A minibinder against Bacillota thioredoxin

The starting design is a helical, 79-residue minibinder that sits over the active-site region of thioredoxin from Bacillota. All structures and binding changes described here are computed predictions, not observations.

Target: MLKHIENTNEFLEATKGKKALVDFFAVWCGPCNALGPILEKIASEHEGIDIIKVDVDKAPEIAAKYGIQSIPTLILFEDGKAIDMRVGYLPEDSLLRFAKLK

Starting binder: MSPFERALELALEVRRLPRGDRERRARVLREFYRDLVEVVEQNPELSRYMRGVSSSAGFVSIEEFREAMAERFLEYLEQ

A model of the two together, with the target as the first chain:
Amino acid sequence: MLKHIENTNEFLEATKGKKALVDFFAVWCGPCNALGPILEKIASEHEGIDIIKVDVDKAPEIAAKYGIQSIPTLILFEDGKAIDMRVGYLPEDSLLRFAKLK
Amino acid sequence: MSPFERALELALEVRRLPRGDRERRARVLREFYRDLVEVVEQNPELSRYMRGVSSSAGFVSIEEFREAMAERFLEYLEQ
Repeated sequence: MLKHIENTNEFLEATKGKKALVDFFAVWCGPCNALGPILEKIASEHEGIDIIKVDVDKAPEIAAKYGIQSIPTLILFEDGKAIDMRVGYLPEDSLLRFAKLK
Repeated sequence: MSPFERALELALEVRRLPRGDRERRARVLREFYRDLVEVVEQNPELSRYMRGVSSSAGFVSIEEFREAMAERFLEYLEQ
């Protein structure tokens, strides 16, 4: 499942699951846009992971909480805890490994 | 004031601000970007024109990105 989250309460609820991959992005960010289709493909092909998209301009408080200064930034959540972070575009194979899906 | 008029005013303000006034530029750019999102929701041509701010590193700093977007918006209007 892939969801766009714009406020802190929704974000906390969305990241409580067993596994969530959060993508911090902005509209018209080139590398962010390149990552989008890959994330949609992963969401459709892999069960057991939630994809959470956070627009840093619509939800600046969430981005500030995690110290986001560059985009895209990916954070992997497991059991409600942020356990890994990576800045920048990743091709699908690398993204699957980052998310521990392979 | 409409989101378009605010976005235009803010982008022009960034052009007028000294480059060394980073805090004031950043504040104006955050407001600009927020208004721009509303503007492009009703303007697909502008939305398409704004696409393609790219980086060979595969990421952009948020500050540099917002600077580039303000200038690209003005370029669109000036053609």

The binder surrounds target Trp28 with largely hydrophobic side chains from its second, third and fourth helices. Binder Gly58, Val60 and Ile62 form backbone hydrogen bonds with target Tyr89, Ile71 and Gln69, respectively. Each step mutates the working design, meaning the best binder so far, and mutations are carried forward only where stated.

The first step pairs Arg34→Glu with Val60→Arg. Arg34 grazes target Asp57, while Val60, in a loop, rests against target Ile71. Given these mutations, the binder is predicted to bind worse. No reliable pose emerges; arginine may be too long and polar for the valine's place.

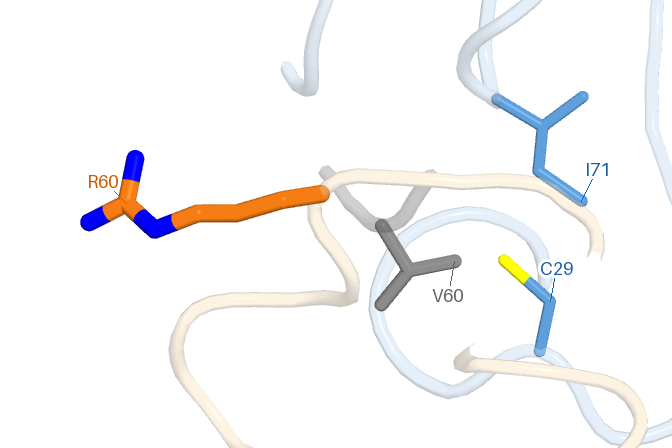
Val60→Arg overlaid on the earlier pose near target Cys29 and Ile71, with the old side chain gray, the new orange and target residues blue. In every panel, a dashed line is a polar contact in that particular model; the text counts only contacts that most of the models share.

Next come Tyr33→Phe and Val60→Thr. Tyr33 contacts target Val27, Trp28 and Asp57, hydrogen-bonding to the Val27 backbone. Predicted affinity is lower than the working design's. The pose is uncertain, and either removing the tyrosine hydroxyl or adding one beside target Ile71 could be responsible.

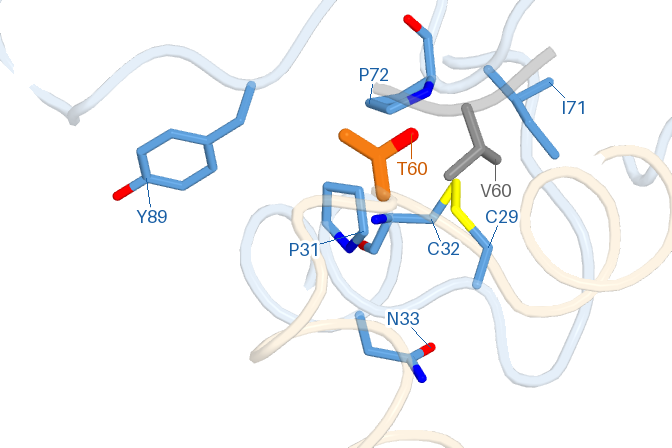
Val60→Thr overlaid on the earlier pose near target Cys29, Pro31 and Ile71.

Phe59→Pro and Ser61→Glu alter the loop, where Phe59 lies against target Val87 and Ser61 skims target Gln69 and Ser70. Together they compromise modelled affinity. The variant cannot be placed confidently, perhaps because proline restricts a loop that binds through its backbone.

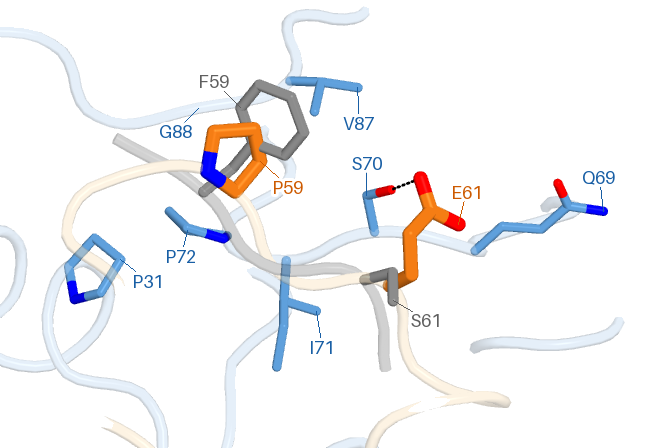
Phe59→Pro and Ser61→Glu near target Gln69, Ser70 and Val87.

Val40→Leu and Val60→Glu replace valines touching target Trp28 and Ile71, respectively. Prediction places the pair below the working design. There is no dependable pose, though a carboxylate plausibly suits the nonpolar Ile71 surface poorly.

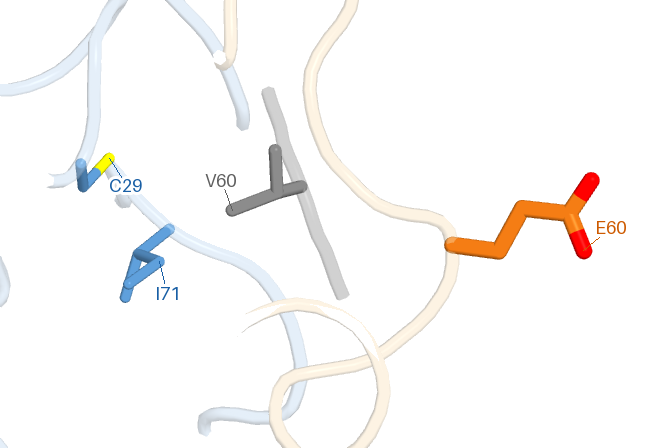
Val60→Glu overlaid on the earlier pose near target Cys29 and Ile71.

Tyr33→His shrinks the ring beside target Val27 and Trp28, and Ser61→Tyr enlarges a marginal loop contact. So changed, the binder is expected to bind about as well. His33 retains only target Asp57, Tyr61 stays peripheral, and binder Arg66 gains a hydrogen bond to the target Val56 backbone. The original tyrosine's contacts appear dispensable.

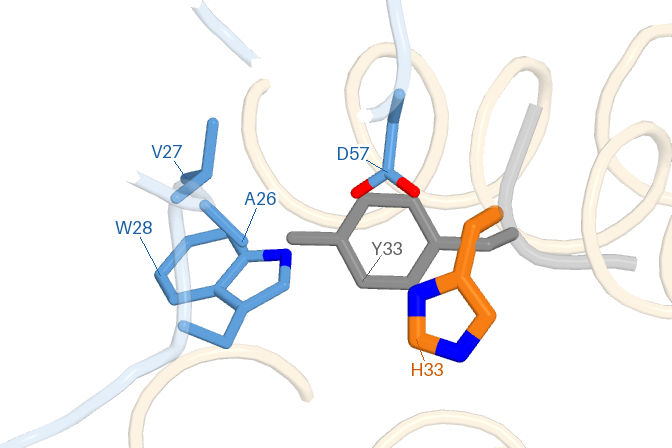
Tyr33→His near target Val27, Trp28 and Asp57.

Tyr33→Gly removes that ring altogether, while Phe65→Met changes a fourth-helix residue lying on target Ala26, Trp28 and Cys29. Computed affinity is far higher, and this becomes the working design. Gly33 scarcely reaches the target, but Met65 keeps the phenylalanine's partners and adds target Ile71. Binder Val60 gains target Cys29 and Pro31, and binder Val37 gains target Lys58. Reduced bulk may let the binder settle closer, though neither mutation can be credited alone.

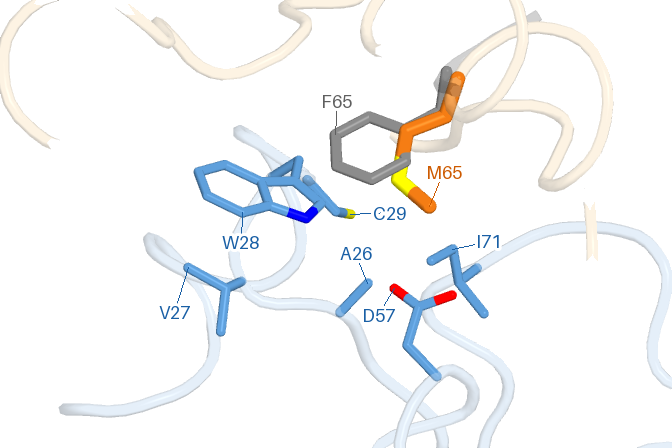
Phe65→Met near target Ala26, Trp28, Cys29 and Ile71.

Glu41→Met comes with Arg66→Leu. Glu41 brushes target Lys58; Arg66 bonds to the target Val56 backbone and forms a salt bridge with target Asp57. Expected affinity is severely compromised. Met41 finds no stable partner, and Leu66 meets target Trp28 instead. That packing probably cannot replace the arginine's polar bonds.

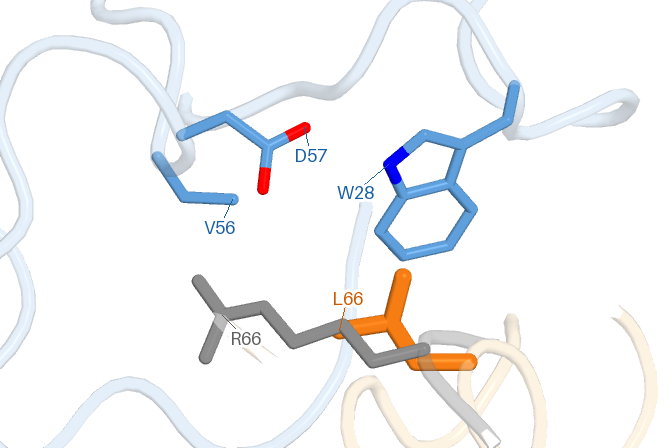
Arg66→Leu near target Trp28, Val56 and Asp57.

Val37→Phe and Val60→Tyr put rings where Val37 touches target Lys58 and Val60 touches target Cys29, Pro31 and Ile71. Modelling places the variant far below the working design. With no trustworthy pose, crowding is only a plausible explanation.

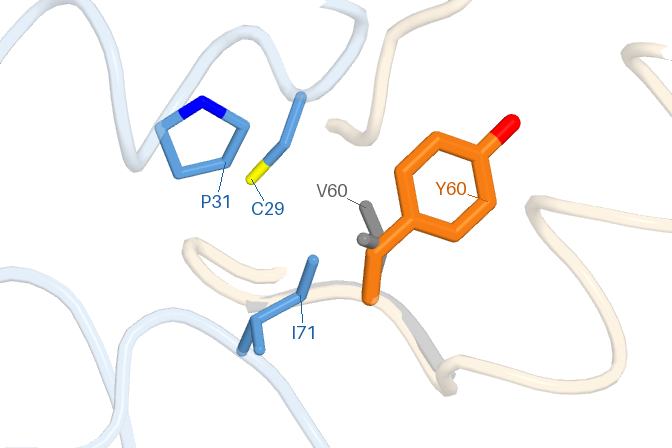
Val60→Tyr near target Cys29, Pro31 and Ile71.

Val60→Thr and Met65→Gly change residues that share target Cys29 and Ile71. With both, the binder is predicted to bind much worse. Thr60 keeps its backbone bond, but neither side chain now packs against target Ile71, and binder Leu36 and Val40 lose target Trp28. Removing the methionine probably leaves a central cavity.

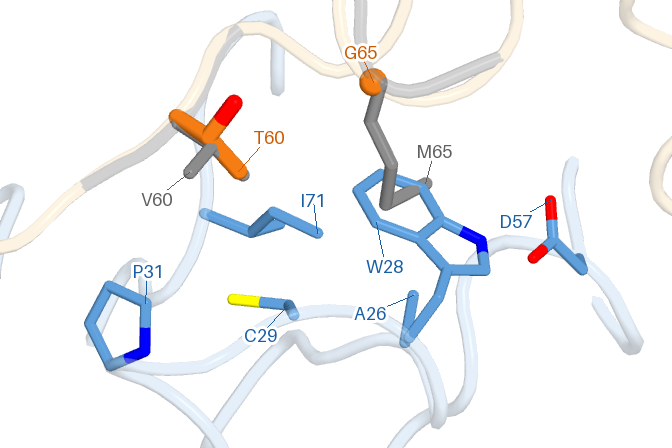
Val60→Thr and Met65→Gly near target Trp28, Cys29 and Ile71.

Arg34→His changes a residue just reaching target Asp57 and Pro60, and Met65→Tyr changes the central contact with target Ala26, Trp28, Cys29 and Ile71. Predicted affinity is higher, and both are carried forward. His34 lies against target Lys58 and Pro60. Tyr65 keeps the methionine's partners and hydrogen-bonds to the target Trp28 backbone. Either gain may outweigh binder Val60's loss of target Cys29 and Pro31.

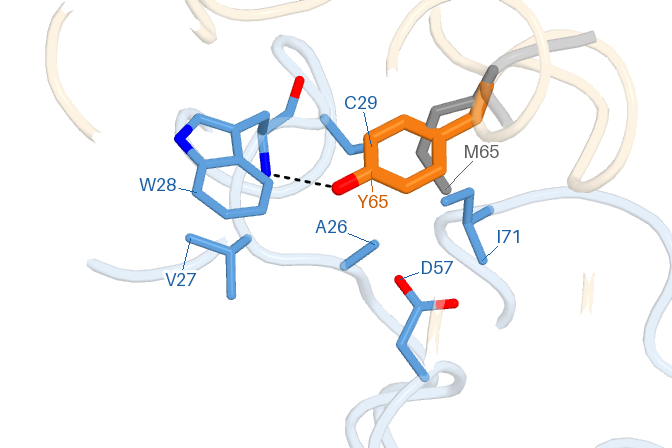
Met65→Tyr near target Ala26, Trp28, Cys29 and Ile71.

Phe59→Val and Met69→Val shorten side chains touching target Val87 and Trp28, respectively. They improve modelled affinity and join the working design. Val59 moves to target Gly88, while Val69 still meets Trp28. Binder Val53 trades its backbone bonds for packing on that tryptophan, and binder Ser54 takes over the bond to target Gly30. The benefit may come from this reseating of the loop.

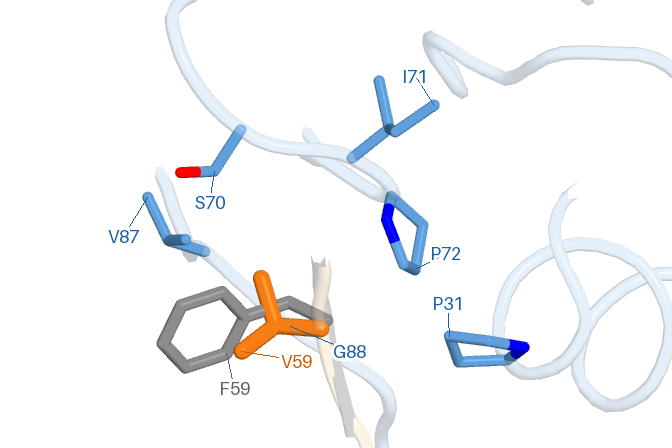
Phe59→Val near target Val87 and Gly88.

Leu36→Asn and Ser56→Ala change a second-helix contact with target Trp28 and a faint loop contact with target Pro31. Prediction puts them far below the working design. Asn36 hardly reaches the tryptophan, and Ala56 has no lasting partner. Lost hydrophobic cover for the indole ring is the likely cost.

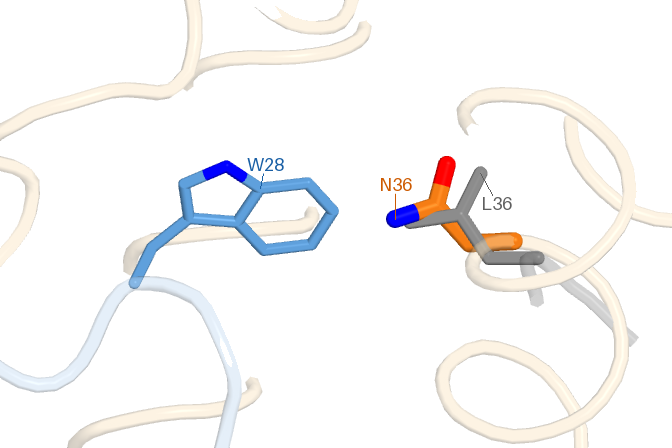
Leu36→Asn beside target Trp28.

Val60→Thr is now paired with Tyr65→Gly. Both old residues touch target Ile71, and the tyrosine also bonds to target Trp28. This binder is expected to bind much worse. Thr60 retains only its backbone bond, Gly65 grazes the tryptophan, and binder Leu36 and Val40 again lose it. Position 65 seems to support the packing around it.

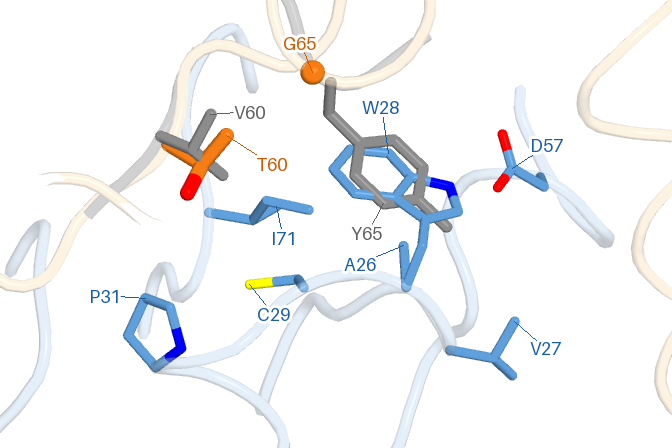
Val60→Thr and Tyr65→Gly near target Trp28, Cys29 and Ile71.

Arg30→Phe accompanies Ile62→Thr. Arg30 rests on target Pro60, while Ile62, on the fourth helix, nestles among target Val56, Ile68, Gln69, Ser70 and Ile71. Computed affinity is far lower. Phe30 keeps the proline contact; Thr62 adds a hydrogen bond to target Gln69 but loses the valine and both isoleucines. That bond probably cannot repay the vacated hydrophobic pocket.

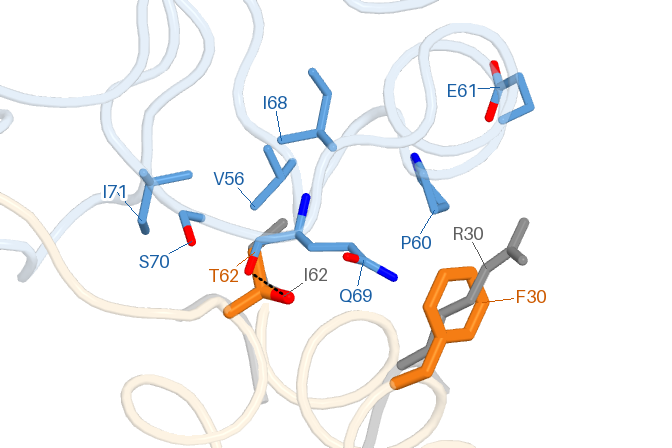
Ile62→Thr and Arg30→Phe near target Val56, Pro60, Gln69 and Ile71.

Ser47→Pro alters a third-helix residue whose backbone bonds to target Trp28, and Ser61→Ala trims one skimming target Gln69 and Ser70. The pair compromises expected affinity. Pro47 touches target Val27 and Trp28 without that bond, Ala61 stays marginal, and binder Val53 reverts to its earlier backbone pairing. The lost bond or the loop shift may be responsible.

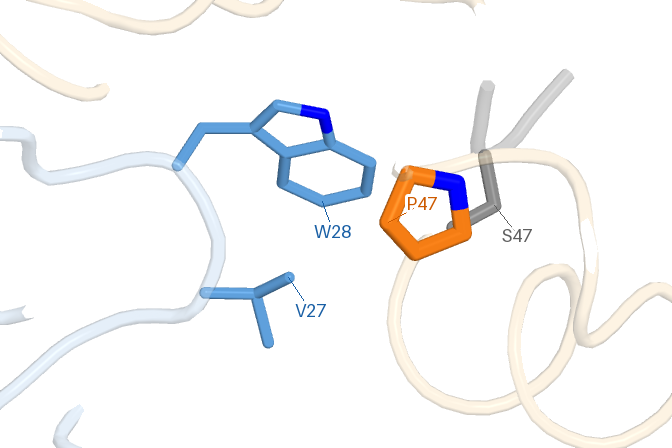
Ser47→Pro near target Val27 and Trp28.

Met50→Tyr and Val53→Ile enlarge residues flanking target Trp28. Modelling places them far below the working design. Both still touch the tryptophan, and Ile53 bonds to the backbone of target Trp28 and Gly30 as binder Ser54 lets go. These contacts do not readily explain so large a drop.

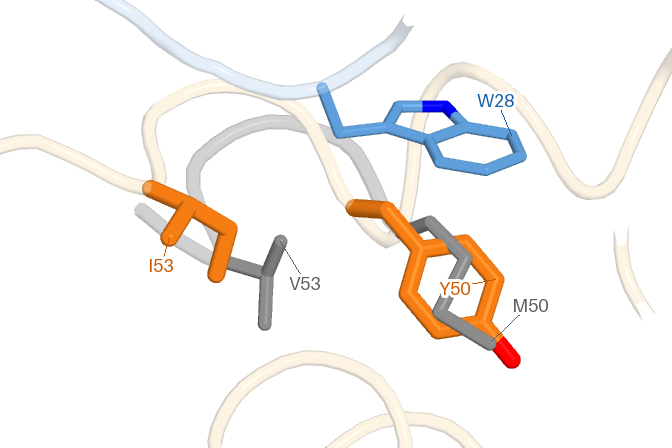
Val53→Ile and Met50→Tyr beside target Trp28.

Ser54→Val changes the backbone partner of target Gly30, and Ile62→Tyr changes the pocket residue between target Val56 and Ile71. Given both, the binder is predicted to bind much worse. Val54 keeps its bond. Tyr62 bonds to the target Val56 backbone in place of binder Arg66 and loses packing from target Ile68 through Ile71, suggesting that the ring does not fit the pocket.

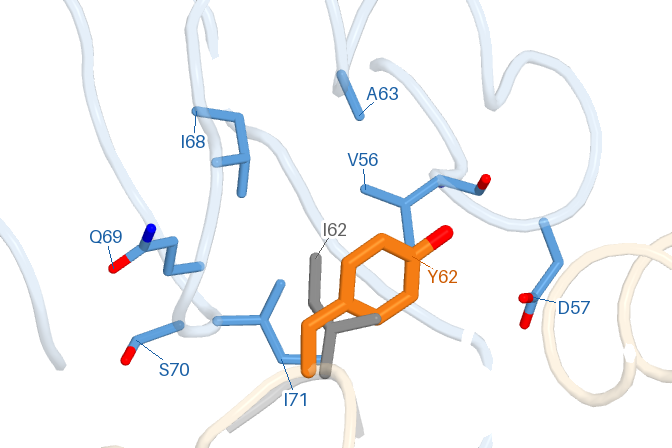
Ile62→Tyr near target Val56, Ile68 and Ile71.

Ile62→Leu reshapes the same pocket residue, and Arg66→Glu reverses the charge paired with target Asp57. Predicted affinity is far lower. Leu62 loses target Val56, Ile68 and Ser70, and Glu66 sits near the like-charged aspartate. Poorer fit and repulsion may both contribute.

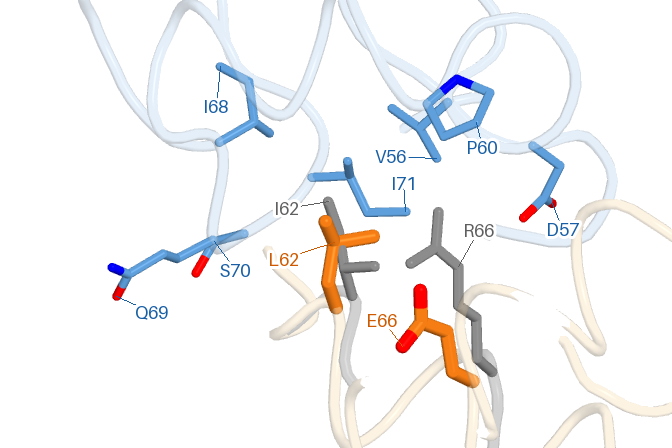
Ile62→Leu and Arg66→Glu near target Val56, Asp57 and Ile71.

Val60→Asp and Tyr65→Leu replace the valine on target Ile71 and the ring spanning target Ala26, Trp28, Cys29 and Ile71. They severely compromise modelled affinity. Asp60 keeps its backbone bond but shifts onto target Cys29 and Pro31, while Leu65 loses the hydrogen bond and target Ala26 and Ile71. A charge on a nonpolar surface and thinner packing are plausible causes.

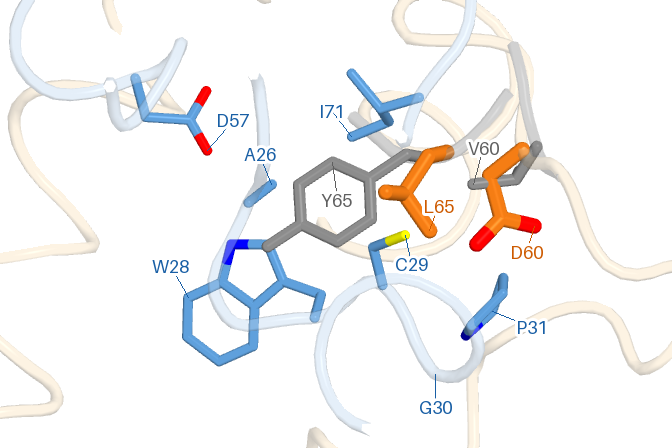
Tyr65→Leu and Val60→Asp near target Trp28, Cys29, Pro31 and Ile71.

The best design carries Tyr33→Gly, Arg34→His, Phe59→Val, Phe65→Tyr and Met69→Val. It has a confidently modelled interface and is predicted to bind far better than the start.

Final binder: MSPFERALELALEVRRLPRGDRERRARVLREFGHDLVEVVEQNPELSRYMRGVSSSAGVVSIEEYREAVAERFLEYLEQ

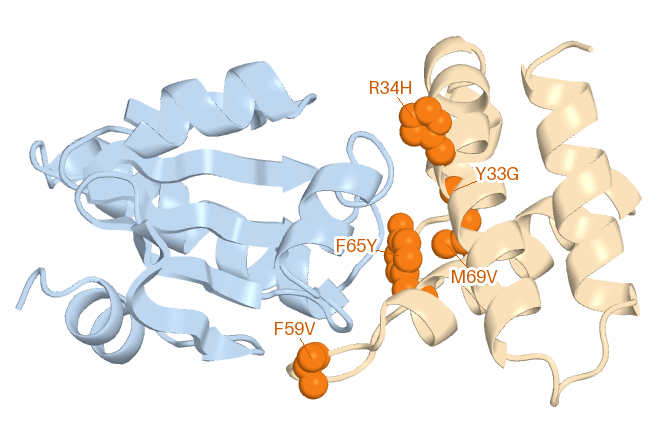
The final complex, with the target pale blue, the binder pale orange and side chains that differ from the start as orange spheres.

The predictions favor a hydrophobic enclosure for target Trp28, built from binder Leu36, Val40, Met50, Val53 and Val69. Binder position 65 needs a large side chain reaching target Ile71, with tyrosine also offering a hydrogen bond. Binder Ile62 suits the pocket by target Val56 and Ile68, and binder Arg66 complements target Asp57. The loop should keep its backbone bonds to target Gly30, Ile71 and Tyr89, with a small, nonpolar valine at binder position 60. Nearer the edge, binder Gly33, His34 and Val59 each accompany a predicted gain.

Because the mutations come in pairs, individual preferences remain inferences. On that footing, the predictions argue against giving the binder a polar, charged or bulky residue at 60, a differently shaped one at 62, glycine or leucine at 65, a neutral or acidic residue at 66, proline at 47, asparagine at 36, or added bulk at 50 and 53.